The target is a glycosyl transferase family 28 C-terminal domain-containing protein from Thermoprotei, possibly represented here by a single domain.

Target sequence: MVGPVYEKAEHKPYKGGYVLFTMGTYGYKELFDQVVKLGLEKAVVQTGKVDPEPYRKARPGWVFFDFDPDIGKWIAGADVVVTHPGVTALSAALAYGKPVVIVHNPRWALAGTREDARMLAEKLNGVFLEEMDPPGIMSAIREAESRPPPRYPDGAENIAKLILSYAQEH

The starting binder, a helical minibinder of 66 residues: MREMLAYMLGHAERMYERFGDDPRFREDFREFRRAFEKALETGSREAFEKVLDLFIKLVDEAARLR

Co-folded model of the target and the binder:
């Protein structure tokens, strides 16, 4: 994904009450098979080339899509972004200020190593997914949410500071 | 790896357009550029990690200068 690199204010970050799961254009079936078992009320899942129909049947209230040229809108509203090493991870953390969980997909030839994914998670102050079963995924999501606020690129910092300042005084 | 490097370079160049007059930012941008070139030459994890560290530093500086 090589788009506008200094994208600002296109989508104002907020907490939409959902977790975004995306593993790029090819997807990662083994992860999604576990994700639909989670006790999340709201989720948005980019399945890419993985067939979404079994997941739609399992979770009819969730959102599933293969590709969206404006994935930034889904990142902007996510409470947590679960994704693989790549531009989406960088953008979610550094541009949108979102907690991230990084997943290594050993079946994807361009994934790099598991150690590469762990390093990226550390640098982004996110969580590397150690166990890909439902308890492991939920633990990673909750840990990512509990971390200090992410960096505040472009507009998110101002809004977060205003909200925190107001809440602390009232 | 290569997509992430392209992402970081483009962002860094846009930040430089806005903040390159700041002496600290300009120095750090030059260090980022040198690390970026080494990462292209070597393709190593160590070189990529240094590029990422310096990019995050530029992002933090840009946020403070904004």
């Amino acid at each position: 994904m090589v788009g506008p690199v200094y994208e600002k204010a296109e989508h104002k970050p907020y907490k939409g009450g959902y977790v975004l799961f995306t593993m790029g254009t090819y997807g990662y079936k083994e992860l999604f098979d576990q994700v639909v078992k989670l006790g999340l009320e709201k989720a948005v899942v980019q399945t890419g080339k993985v067939d979404p129909e079994p997941y739609r049947k399992a979770r009819p209230g969730w959102v599933f899509f293969d590709f969206d040229p404006d994935i930034g809108k889904w990142i902007a509203g996510a409470d947590v972004v679960v994704t693989h090493p790549g531009v989406t991870a960088l953008s979610a953390a550094l541009a949108y200020g979102k907690p991230v969980v990084i997943v290594h997909n050993p079946r994807w030839a361009l994934a790099g190593t598991r150690e590469d994914a762990r390093m990226l998670a550390e640098k982004l102050n996110g969580v590397f997914l150690e166990e890909m079963d439902p308890p492991g995924i939920m633990s990673a999501i909750r840990e990512a949410e509990s971390r200090p606020p992410p960096r505040y690129p472009d507009g998110a910092e101002n809004i977060a500071k205003l909200i925190l300042s107001y809440a602390q005084e009232h | 790896m290569r997509e992430m490097l392209a992402y970081m370079l483009g962002h860094a160049e846009r930040m430089y357009e806005r903040f390159g007059d700041d002496p600290r930012f300009r120095e750090d941008f030059r260090e980022f550029r040198r690390a970026f070139e080494k990462a292209l030459e070597t393709g190593s994890r160590e070189a990529f990690e240094k590029v990422l560290d310096l990019f995050i530093k530029l992002v933090d500086e840009a946020a403070r200068l904004r």

The site on the target includes a largely nonpolar stretch from Pro85 to Leu94, a more charged stretch from Thr113 to Lys123, and a loop running from Pro150 to Tyr152. The binder faces it with helices 1 and 3. Every structure and outcome described here is computed, and none is measured. Each variant is built on the best design so far, called the working design, and compared with it.

## Variant 1: E49Y+I56D

What E49Y+I56D produces is much weaker predicted binding. Binder Glu49 lies against target Met119 and forms a salt bridge with Lys123, while binder Ile56 touches target Leu94, Lys123 and Arg151. The variant cannot be placed reliably, so its contacts are unknown. Losing the salt bridge or setting a charge beside a leucine could each be costly.

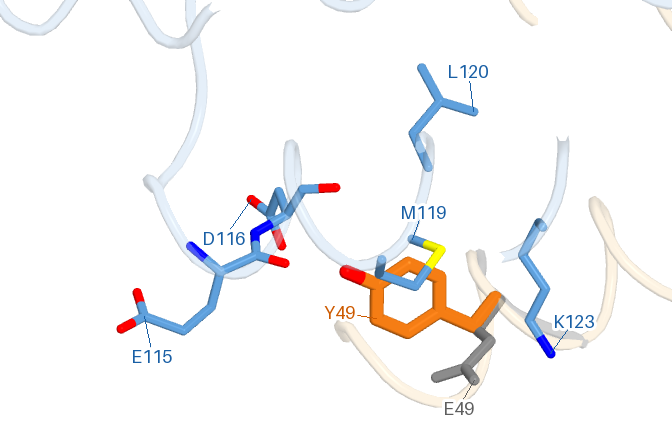
E49Y laid onto the earlier pose near target Met119 and Lys123, with the old side chain gray, the new one orange and target residues blue. These views use one predicted model apiece and draw its polar contacts as dashes; the text follows the consensus of the predictions, so the two can differ.

## Variant 2: D53W+I56W

Against the working design, D53W+I56W likely loses on binding by a wide margin, in the prediction. Binder Asp53 makes another salt bridge to target Lys123, which tryptophan cannot supply, and a large ring at 56 may crowd the space isoleucine fills. No dependable complex emerges to distinguish these explanations.

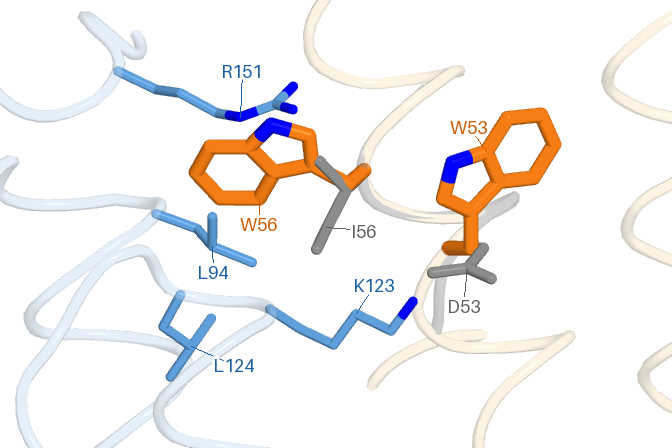
D53W and I56W laid onto the earlier pose, with target Leu94, Lys123 and Arg151.

## Variant 3: E3I+L52Y

Once E3I+L52Y is made, the binder is expected to grip the target far more loosely. Binder Glu3 only grazes target Val87, whereas binder Leu52 rests against target Lys123. Tyrosine may be too bulky there, but the variant's placement is uncertain and neither mutation can be singled out.

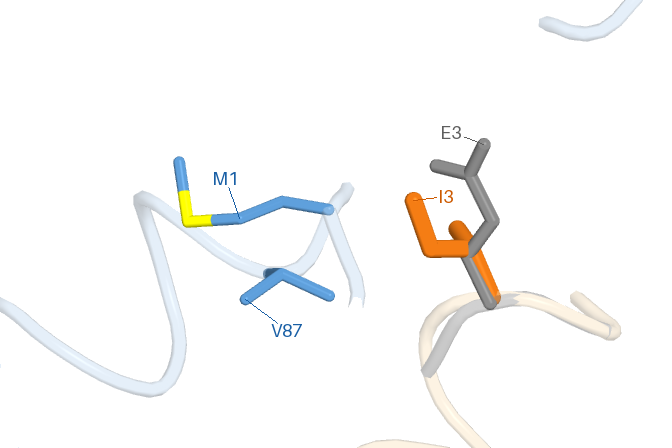
E3I laid onto the earlier pose, with target Met1 and Val87.

## Variant 4: L52R+K57P

With L52R+K57P, predicted binding worsens sharply, and the binder finds no trustworthy position. Arginine replaces the leucine beside target Lys123, potentially bringing like charges together. Binder Lys57 has no consistent target contact, but proline lacks the backbone NH needed for helical hydrogen bonding and could distort helix 3.

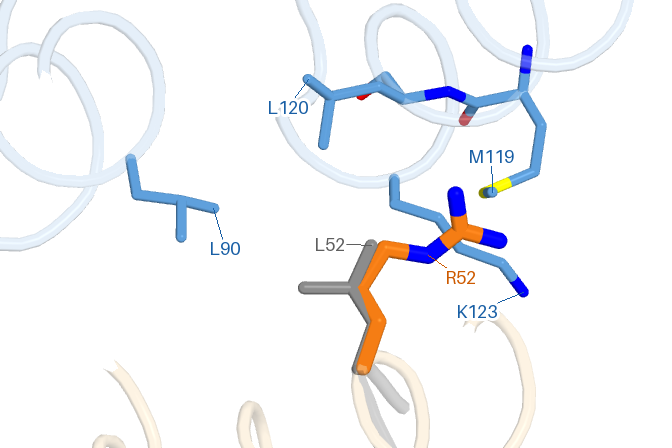
L52R laid onto the earlier pose, with target Leu90, Met119, Leu120 and Lys123.

## Variant 5: D53V

What D53V produces is much weaker modelled binding. This single mutation replaces the carboxylate paired with target Lys123 by a nonpolar side chain, and the complex is no longer well defined. The lost salt bridge is a plausible cause, although valine is also a mediocre helix former.

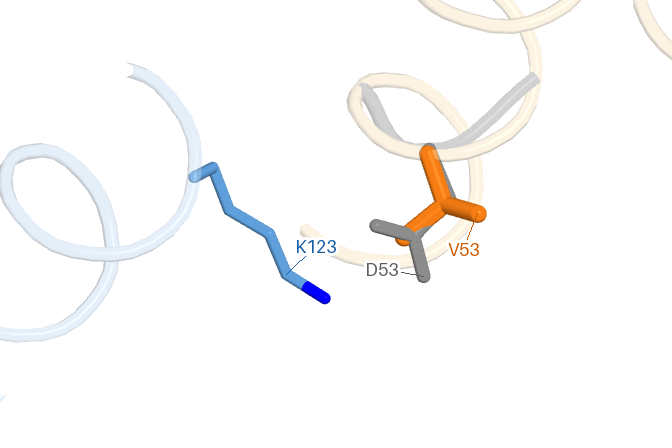
D53V laid onto the earlier pose beside target Lys123.

## Variant 6: M8V+L52Q

Against the working design, M8V+L52Q likely loses heavily on predicted binding. Binder Met8 brushes target Leu90, and valine has less reach. Glutamine puts a polar amide where binder Leu52 meets target Lys123. Both could weaken nonpolar packing, though there is no reliable structure to confirm it.

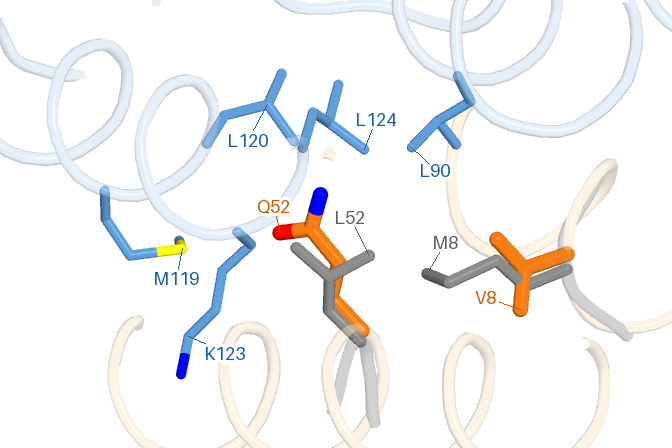
M8V and L52Q laid onto the earlier pose, with target Leu90, Leu120 and Lys123.

## Variant 7: H11E+E49S

Once H11E+E49S is made, the binder is predicted to grip the target far more tightly, and this becomes the working design. Binder His11 sits against target Tyr6, while its replacement, Glu11, only skims target Val5. At binder position 49, a serine hydrogen bond to target Lys123 replaces the salt bridge. Binder Met15 also picks up target Val5, and binder Ile56 loses touch with Lys123.

These contacts do not readily explain so large a gain, and the credit belongs to the pair. They do indicate that position 49 need not be charged.

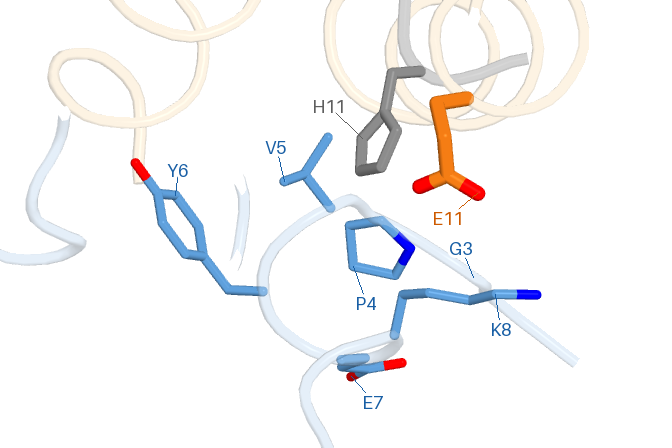
H11E beside target Val5, Tyr6, Glu7 and Lys8.

## Variant 8: D53W

For D53W on its own, predicted binding worsens greatly, with no convincing placement of the binder. With Ser49 in the working design, binder Asp53 supplies the remaining salt bridge to target Lys123. Tryptophan fails here as valine did, which suggests that the missing carboxylate matters more than the size of its replacement.

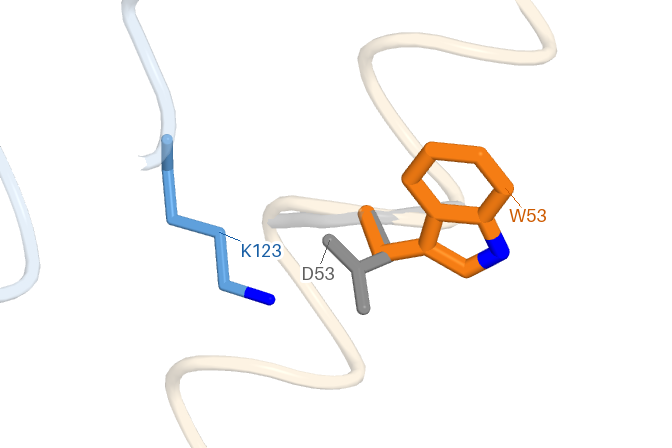
D53W laid onto the earlier pose beside target Lys123.

## Variant 9: R14K+D53N

What R14K+D53N produces is far weaker computed binding. Binder Arg14 has a marginal contact with target Lys8, which Lys14 does not keep. Binder Asn53 still touches target Lys123 and hydrogen bonds to it, but the salt bridge is gone and the binder shifts. Since asparagine is nearly aspartate's shape, this again points to charge, though R14K may contribute.

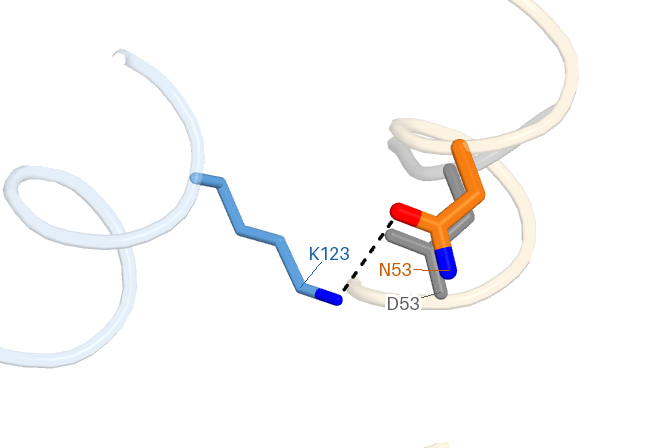
D53N beside target Lys123.

## Variant 10: Y7Q+L52V

Against the working design, Y7Q+L52V is predicted to lose badly on binding. Binder Tyr7 spans target Val87, Leu90 and Ser91, whereas glutamine reaches only Val87. Binder Val52 retains the contact with target Lys123. As the binder moves, its Met1, Met4 and Arg14 meet target Asp116, Leu120 and Tyr166 respectively, and its Met15 leaves target Val5. The new contacts apparently do not make up for what is lost.

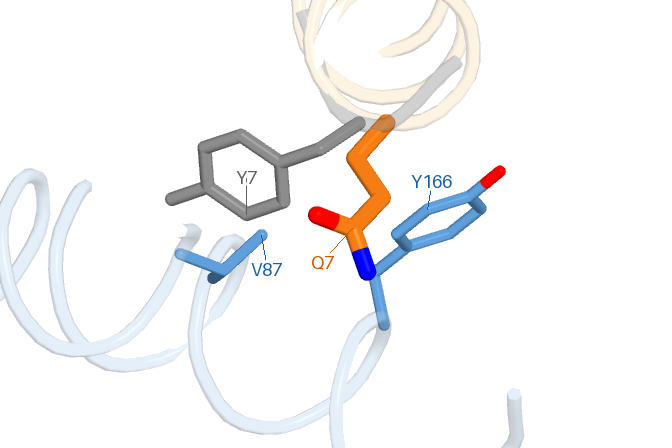
Y7Q with target Val87 and Tyr166, the old binder laid onto the new pose.

## Variant 11: Y7D

Once Y7D is made, the binder is expected to hold the target much more loosely. Like glutamine, aspartate keeps target Val87 but gives up Leu90 and Ser91. The binder again slides, bringing its Met1, Met4 and Phe19 to target Asp116, Leu120 and Tyr6, and taking its Met15 off target Val5. This isolated change suggests that the patch needs a broad side chain, and that a short, charged one covers it poorly.

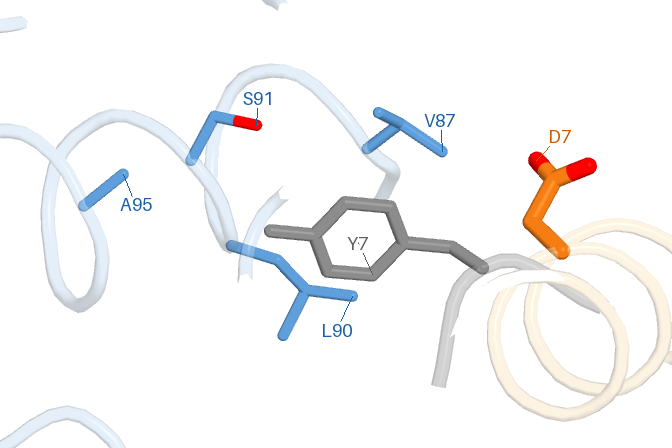
Y7D with target Val87, Leu90, Ser91 and Ala95.

## Variant 12: R45L

With R45L, modelled binding worsens greatly. Binder Arg45 hydrogen bonds to target Thr113 and forms a salt bridge with Asp116. Leucine lies against target Glu115, Asp116 and Met119, but can make neither polar interaction. The pose changes, and binder Met15 loses target Val5. Nonpolar contact seems a poor substitute for a positive charge beside these acidic residues.

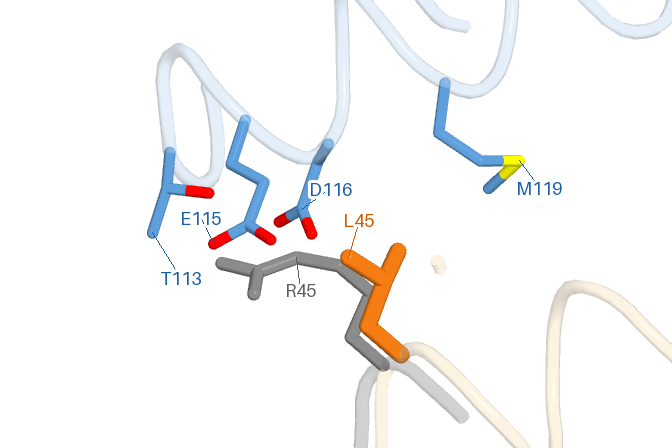
R45L with target Thr113, Glu115, Asp116 and Met119.

## Variant 13: R45T+R66Y

What R45T+R66Y produces is weaker predicted binding, by a plain margin. Binder Thr45 hydrogen bonds to target Asp116, without arginine's salt bridge or its bond to Thr113. Neither residue at the binder's terminal position 66 contacts the target consistently, and binder Met15 again leaves target Val5. The retained polar bond may explain why the loss is milder than with leucine, although R66Y clouds the comparison.

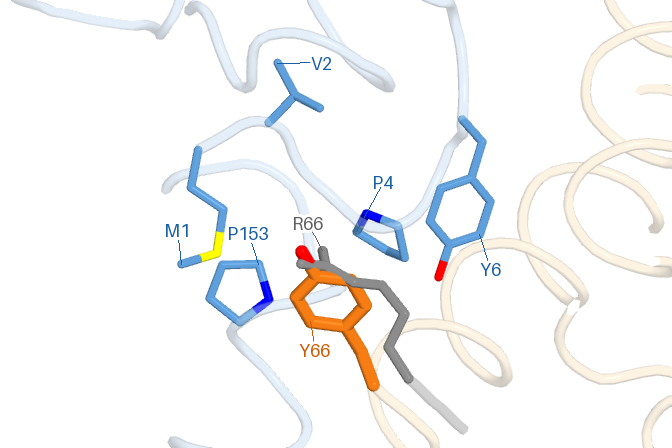
R66Y with target Met1, Val2, Pro4, Tyr6 and Pro153.

## Variant 14: I56Y

Against the working design, I56Y likely loses on binding, and the computed loss is large. Binder Ile56 rests on target Leu94. Tyrosine keeps that contact, reaches target Pro150 and hydrogen bonds to the backbone of Lys123. However, the binder is displaced and its Met15 parts from target Val5. The ring may fit only by disturbing the rest of the interface, so added local contacts can mislead.

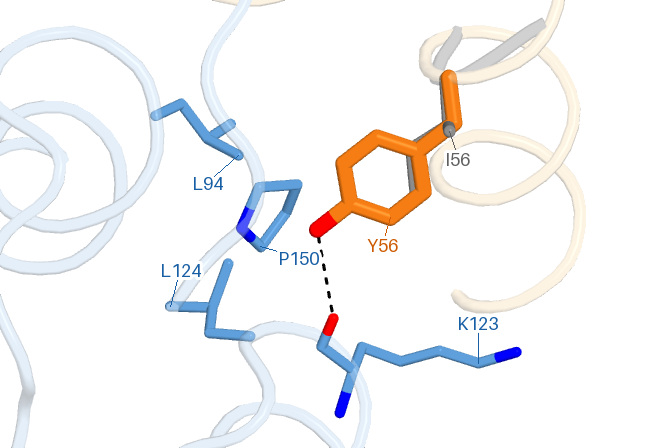
I56Y with target Leu94, Lys123 and Pro150, the old binder laid onto the new pose.

## Variant 15: V59R

Once V59R is made, the binder is predicted to grip the target more tightly, and the mutation joins the working design. Binder Val59 touches target Arg151. Arginine instead lies along target Leu94 and hydrogen bonds to the backbone of Leu94 and Pro150. Its length and its hydrogen bond donors probably suit the backbone carbonyls there. Binder Arg45, Ile56 and Lys57 also gain contacts with target Glu115, Arg151 and Tyr152, respectively.

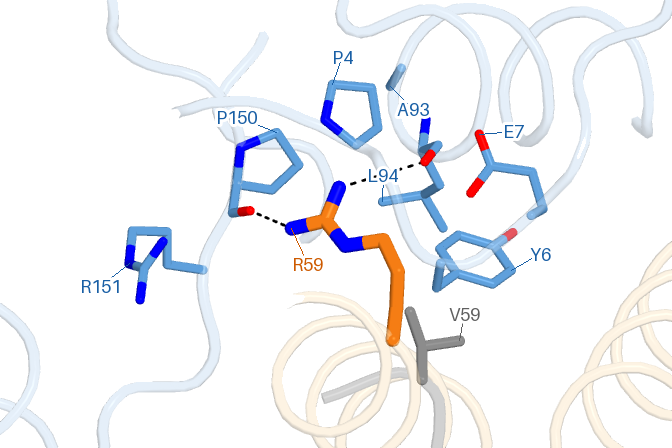
V59R with target Ala93, Leu94, Pro150 and Arg151.

## Variant 16: E11Y

For E11Y, predicted binding plainly worsens. Binder Glu11 now has no persistent target contact, while tyrosine settles against target Tyr6, as the original histidine did. Both ring-bearing residues thus belong to designs that fare worse than their glutamate counterparts. A ring at Tyr6 seems to bring no net benefit, but the contacts do not show why.

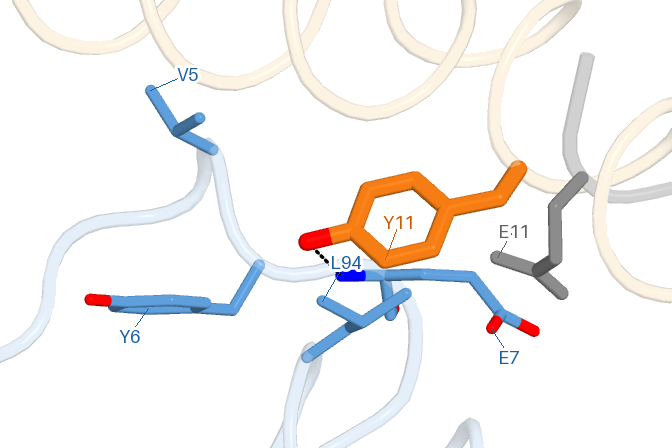
E11Y with target Val5, Tyr6, Glu7 and Leu94.

## Variant 17: M4S+A62S

What M4S+A62S produces is much weaker expected binding. Binder Met4 covers target Gly86 and Leu90, and binder Ala62 touches target Tyr6. Serine shortens the former and makes both more polar. Losing methionine's nonpolar surface is a reasonable suspect, but the mutations come together and the variant's pose is unresolved.

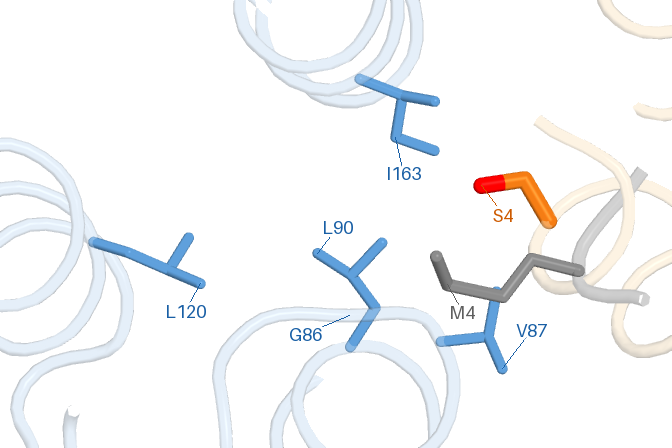
M4S laid onto the earlier pose, with target Gly86, Val87 and Leu90.

## Variant 18: Y7W+R66Q

Against the working design, Y7W+R66Q likely wins on predicted binding, by a clear margin, and both mutations are kept. Binder Trp7 preserves tyrosine's contacts with target Val87, Leu90 and Ser91 as the pose adjusts. Binder Gln66 gives up arginine's faint contacts with target Val5 and Tyr6. The larger ring may cover the patch better, consistent with the losses for glutamine and aspartate at 7, but its effect is not isolated.

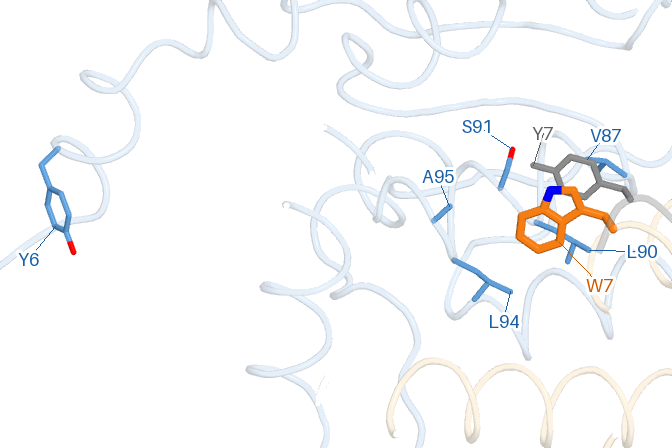
Y7W with target Val87, Leu90, Ser91 and Leu94.

## What the target wants

The best design overall carries Y7W+H11E+E49S+V59R+R66Q. It is predicted to bind far better than the start, with a confidently modelled interface.

Final sequence: MREMLAWMLGEAERMYERFGDDPRFREDFREFRRAFEKALETGSREAFSKVLDLFIKLRDEAARLQ

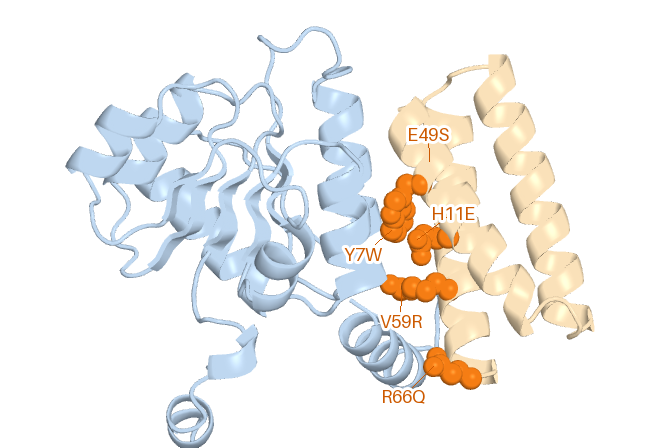
The whole final complex, with the target pale blue, the binder pale orange and side chains that differ from the start as orange spheres.

On helix 1, the predictions favor a large aromatic residue at binder position 7, over target Val87, Leu90 and Ser91. Binder Met4 and Met8 flank it at Leu90, and glutamate is preferred to tyrosine at 11.

On helix 3, they favor arginine at 45 for target Thr113 and Asp116, aspartate at 53 for target Lys123, and arginine at 59 for the backbone of target Leu94 and Pro150. Serine at 49 can also bond to Lys123, and compact, nonpolar isoleucine suits 56 beside Leu94. Leucine remains the choice at 52, though every replacement there comes with another mutation. Binder Phe48, Phe55, Lys57 and Asp60 complete the interface at target Met119, Leu94, Tyr152 and Arg151, respectively, but none is changed on its own.

The predictions argue against removing the charge at 45 or 53, placing a smaller polar residue at 7, or adding a bulky ring at 56, even when the new side chain makes contacts of its own.